Student: The target is small ribosomal subunit protein bS6: MPLYESTFILRQDIPVHDIHKITDHFVQIVLKEGGSLVKKEYWGLRTLSYEIRKNKKGHYMLLGLSCDAPAVKNLERQYKIDENVINFMTVKVDSLTDVPSPMMQTPSDLGALGNNYTE

The starting nanobody is: QVQLQESGGGLVQPGGSLRLSCAASGFNFGNYVMYWVRQAPEKGLEWVSVILYDGSDKYYADSVKGRFTVSRDNAKNTLYLQMNSLKPEDAAQYYCAKVNVYYGRRQFDVRGQGTQVTVSS

This is the structural model for those sequences.
């Protein structure tokens, strides 16, 4: 089964509770298409290299996915039509690490991350 | 070496309940998104539920939503599935799994023999 890292960025003014709801919607799209969620990491609110749709910051979310190409195409279509998603990028990868990515160790503008990765 | 051992299956009547367990060892269980999957005769594997890391995030297949509850105890390296209001279409071999993290492998890393759930009047 192919593996992907799909990163999407949400508008800076989204409350944390709504970030989880929006992310759950995208996860369910992948699950219904026969894909699997391998990892989910919220990287927090971070400064963008460029202003995007009047946002100077954005909420970064990483999804590690095991799915086929049609599932990725559908997910990216859903990103494009969602007004809360200001940018995204999906990359095919050879493996997904079982440890938290380095971004989970880097402070966000929110300080402590809302994602509880530890036991 | 990764080990997964399922238990708690059996024969129940429609509307009955079962609680499945999955004992895990040989990997850092708390770092993994865990799945319950099932296989009915002459069918492929079907995912049933997903539970993330500390157990706070959970997802269910539409066919079981509201009837099944997944949970985990990371201190005991154990995954659970509470199955209520069981229907004949729930009859299957149930497996716990993690997702394969390497390209070119099957989606689910099924290691155990599973546990059979049979629903009949």

Tutor: All the structures and binding effects here come from computation rather than measurement.

Student: Numbering sequentially along each chain, is the nanobody's Q107Y mutant going to bind the target worse?

Tutor: Yes, it is predicted to bind far worse than the start, our reference. In CDR3, Q107 lies against target M1 and hydrogen-bonds to S36 and the backbones of G34 and S66. The mutant has no reliable pose; a bulky ring probably cannot reproduce the amide's bonds.

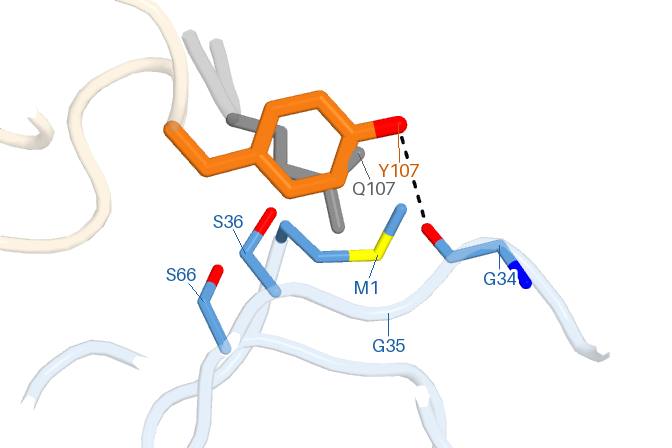
Q107Y is shown with the old side chain gray, the new one orange, and target M1, G34, S36 and S66 blue. Dashes in these pictures mark polar contacts in a single prediction; the text follows the consensus of the predictions, so the two can differ.

Student: If Y53M, D54Q and Q107R were made, would binding suffer?

Tutor: Yes, predicted binding suffers. Methionine loses Y53's hydrogen bond to the target's K40 backbone, while binder position 54 makes no lasting contact either way. R107 bonds to target G34, G35 and S36 but gives up M1 and S66. Contacts shift elsewhere too, and no single edit can be blamed.

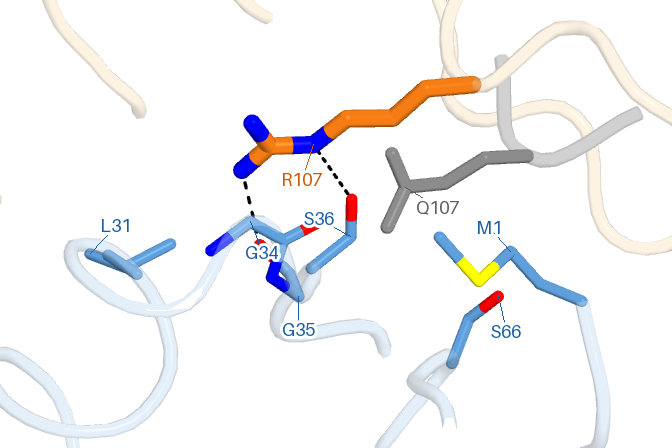
Q107R is shown with target M1, G34, G35, S36 and S66.

Student: I'm curious whether Y35K, G104Q and Q107Y leave the target bound more firmly than the reference does.

Tutor: No, far less firmly in the prediction, with no dependable pose. In CDR1, Y35 normally rests on target S36 and bonds to the L37 backbone, while binder G104 only grazes target M1. Q107Y is damaging alone, so the other edits cannot be judged.

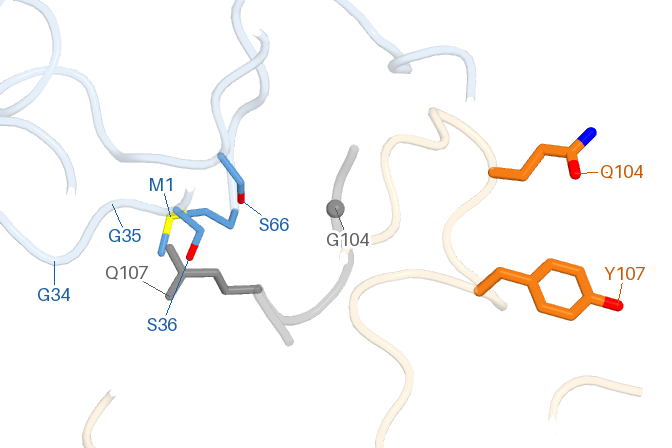
Q107Y and G104Q are overlaid on the reference pose beside target M1, S36 and S66.

Student: Up, down, or flat: binding after Y59H?

Tutor: Sharply down, as computed. In CDR2, Y59 hydrogen-bonds to target D24 and covers V27 and L31 on a helix. The mutant cannot be placed reliably; histidine is probably too short and polar to do both jobs.

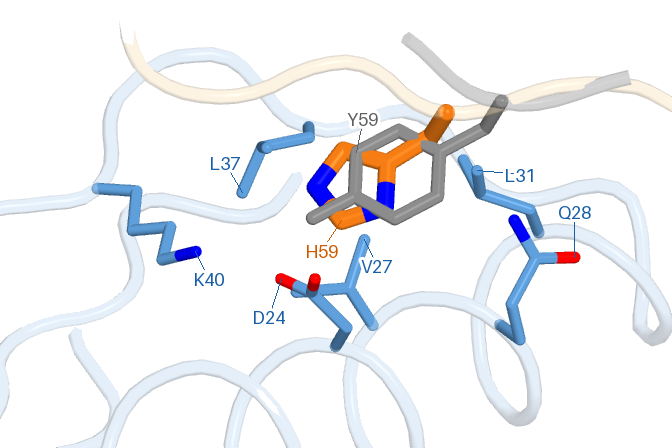
Y59H is shown with target D24, V27 and L31.

Student: Would Y53F make the binder better?

Tutor: Probably not; it looks far worse in the prediction. Phenylalanine keeps the ring but lacks the hydroxyl that bonds to the target's K40 backbone. No clear pose emerges, suggesting that this bond helps anchor CDR2.

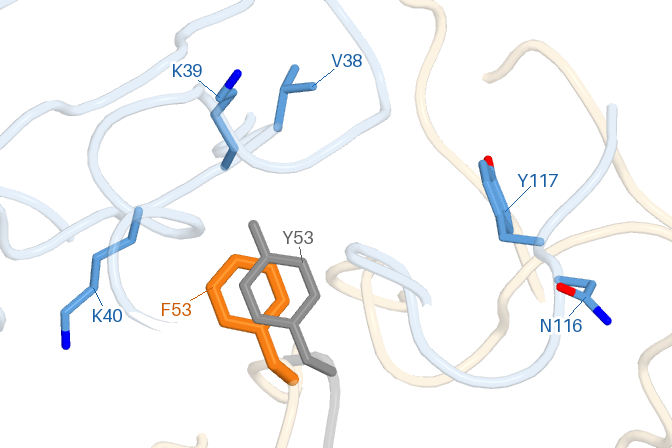
Y53F is shown with target V38, K39 and K40.

Student: Is the N31F mutant going to bind worse?

Tutor: Yes, far worse by prediction. In CDR1, N31 only brushes target D98. Phenylalanine finds no stable partner, and binder V33 loses its contact with target V38. A greasy ring may be unwelcome near that acid, but these small contact changes hardly explain so large a drop.

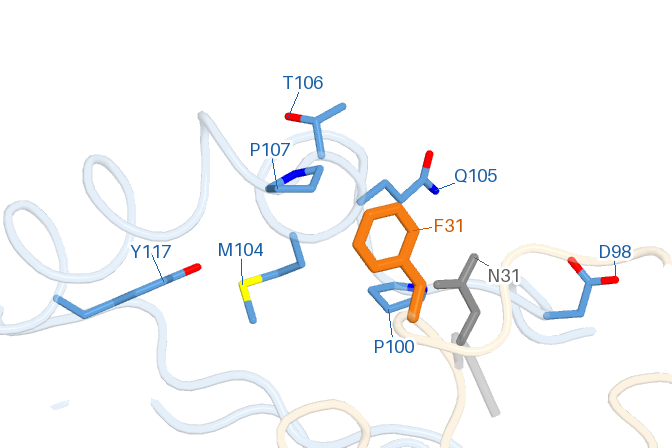
N31F is shown with target D98, P100 and Y117.

Student: If V50Q were made, would binding suffer?

Tutor: Yes, modelled binding suffers badly. In CDR2, V50 presses against target L31, as do the binder's W47 and Y59. The mutant's placement is uncertain, but a longer, polar side chain plausibly disrupts this hydrophobic cluster.

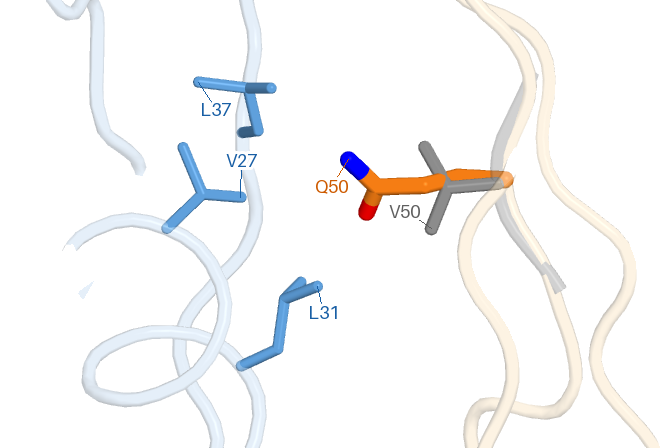
V50Q is overlaid on the reference pose beside target V27, L31 and L37.

Student: Do G30H, D54N and Y59M leave the target bound more firmly?

Tutor: No, far less firmly, as modelled, and without a trustworthy pose. Binder G30 and D54 have no persistent contacts to lose. Methionine lacks Y59's ring and its hydroxyl for target D24, making it the likeliest cause, though it is not isolated.

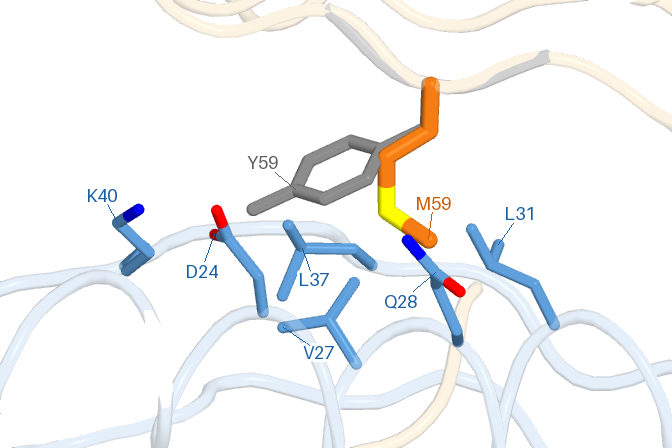
Y59M is overlaid on the reference pose beside target D24, V27 and L31.

Student: Up, down, or flat after D57Q, N100A and Q107L?

Tutor: Far down in the prediction, with the pose unresolved. D57Q removes the charge behind a salt bridge to target K40, and leucine cannot supply Q107's side-chain hydrogen bonds. Either loss could matter. Binder N100 merely skims target L3 in the reference.

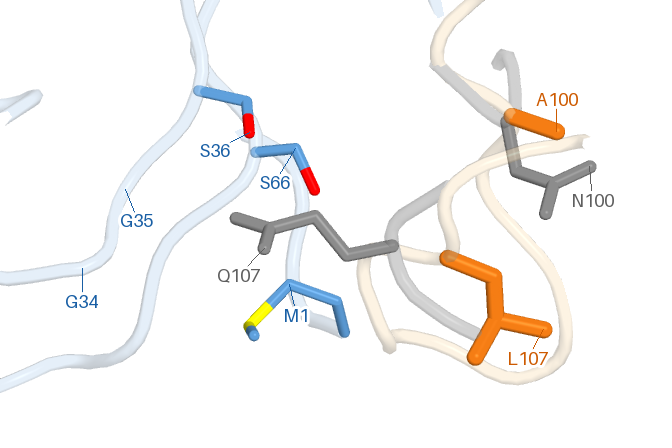
Q107L and N100A are overlaid on the reference pose beside target M1, S36 and S66.

Student: Would V33Y, D54F and Y103D make the binder better?

Tutor: Probably not; computed binding is far worse, with no convincing pose. In the reference, binder V33 touches target V38, binder D54 has no regular partner, and binder Y103 leans on target P2 and D94. Tyrosine might crowd the target's strand, or aspartate repel its D94, but the effects cannot be separated.

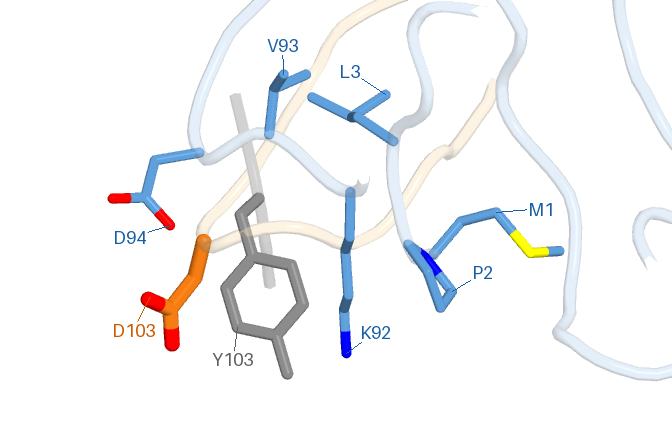
Y103D is overlaid on the reference pose beside target P2, L3 and D94.

Student: Is the Y103S mutant going to bind worse?

Tutor: No, it is predicted to bind better and becomes the reference. Serine keeps this CDR3 position's backbone bond to target D94, adds a side-chain bond to the same residue's backbone, and touches target L3 instead of P2. Binder G104 also gains a backbone bond to target M1. The smaller residue may let the loop settle closer.

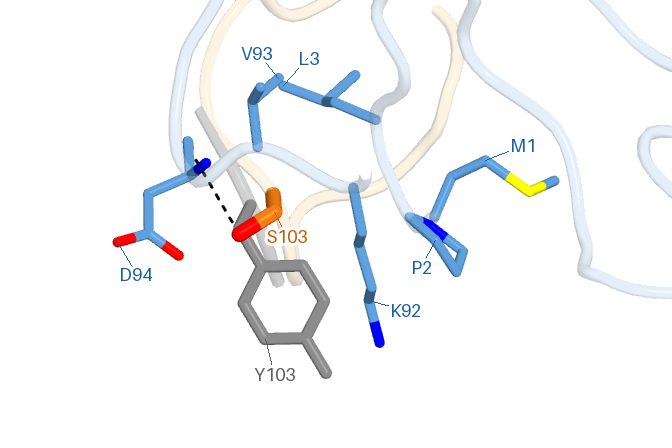
Y103S is shown with target M1, P2, L3 and D94.

Student: If V33I were added, would binding suffer?

Tutor: No, predicted binding actually improves, so V33I joins Y103S in the reference. Where valine meets target V38, isoleucine lies against L37 and K39, and binder Y53 picks up contact with target N116. A slightly larger branched hydrophobe seems to fit this strand better.

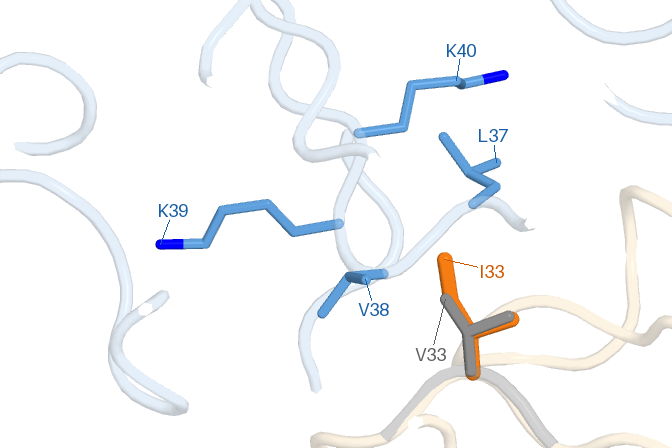
V33I is shown with target L37, V38 and K39.

Student: I'm curious whether N31R leaves the target bound more firmly.

Tutor: No, about as firmly in the model, so the reference stays. Arginine turns a glancing touch on target D98 into packing, and binder V101 gains packing on target L96. However, binder Y32 loses its hydrogen bond to D98, and binder Y53 leaves target N116. The gains and losses may cancel.

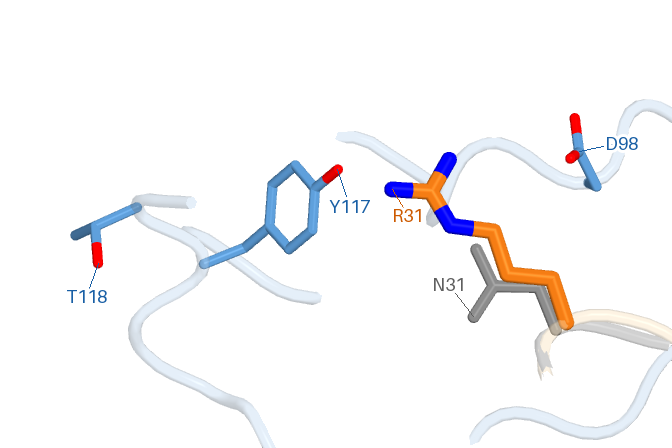
N31R is shown with target D98, Y117 and T118.

Student: Up, down, or flat after Y53F, D54L and Y59F?

Tutor: Steeply down by prediction, with no settled pose. The lost hydroxyls are those linking binder Y53 to target Y117 and the K40 backbone, and binder Y59 to target D24. Binder D54 touches target N116 in this reference. Y53F alone harms the starting design, so it may be enough here.

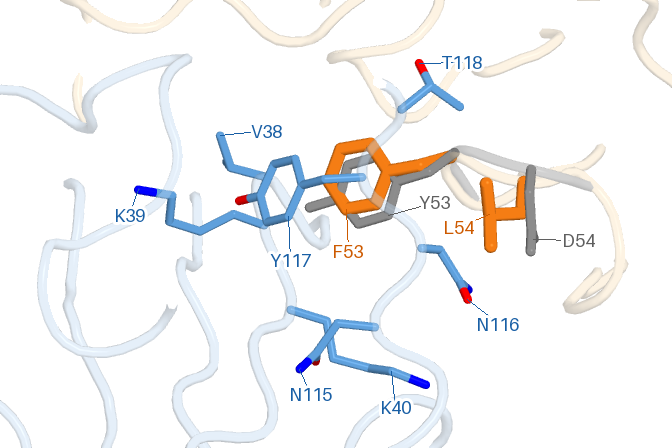
Y53F and D54L are overlaid on the reference pose beside target K40, N116 and Y117.

Student: Would Q107S make the binder better?

Tutor: Probably not; it looks far worse as computed. Serine hydrogen-bonds to target S66 but loses glutamine's contacts with M1, G34 and S36. Polarity apparently needs to come with enough reach.

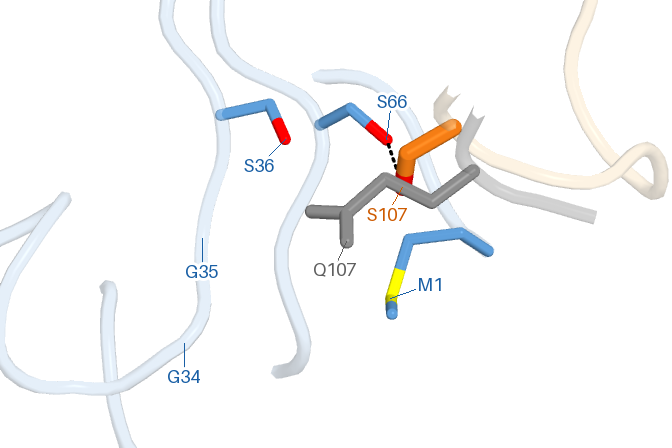
Q107S is shown with target M1, G34, S36 and S66.

Student: Is the mutant with N31R, L52D and V101Q going to bind worse?

Tutor: No, it is expected to bind better, and these edits are kept. R31 now forms a salt bridge with target D98. In CDR2, D52 trades leucine's packing on target L37 and K40 for a salt bridge to K40. In CDR3, Q101 retains the backbone bond to target L96 and adds packing and a side-chain bond to that backbone. Elsewhere, binder D57 gains a bond to target H20, while binder Y53 and F108 lose packing on target N116 and S36, respectively. Matching charges plausibly helps, but no edit earns individual credit, and N31R alone is neutral.

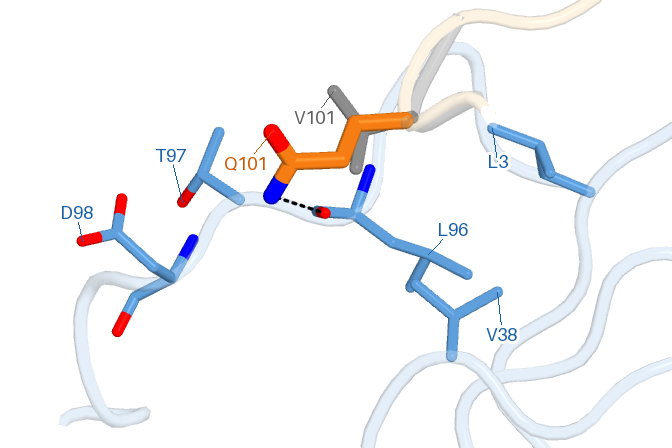
V101Q is shown with target L96, T97 and D98.

Student: Which design is best overall?

Tutor: The one carrying N31R, V33I, L52D, V101Q and Y103S, which has a confidently modelled interface and is predicted to bind far better than the start: QVQLQESGGGLVQPGGSLRLSCAASGFNFGRYIMYWVRQAPEKGLEWVSVIDYDGSDKYYADSVKGRFTVSRDNAKNTLYLQMNSLKPEDAAQYYCAKVNQYSGRRQFDVRGQGTQVTVSS

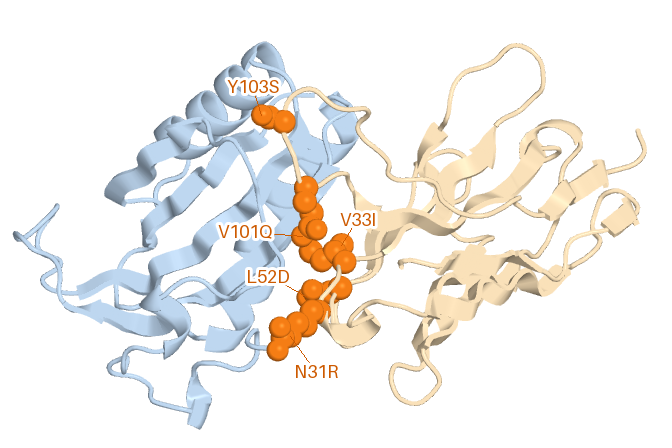
The final complex shows the target in pale blue and the binder in pale orange, with side chains that differ from the start as orange spheres.

Student: What does this target want from a binder?

Tutor: The predictions favor glutamine at binder position 107 to reach target G34, S36 and S66, and tyrosines at 53 and 59 to bond with the target's K40 backbone and D24. They favor compact hydrophobes too: V50 against target L31, and I33 against the strand carrying L37 and K39. CDR3 does well pairing with the backbones of target M1, D94 and L96, helped by a small hydroxyl side chain at 103. As a set, the binder's R31, D52 and Q101 suit target D98, K40 and L96.

They argue against tyrosine or serine at binder position 107, removing the hydroxyl at 53, histidine at 59, glutamine at 50, and phenylalanine at 31.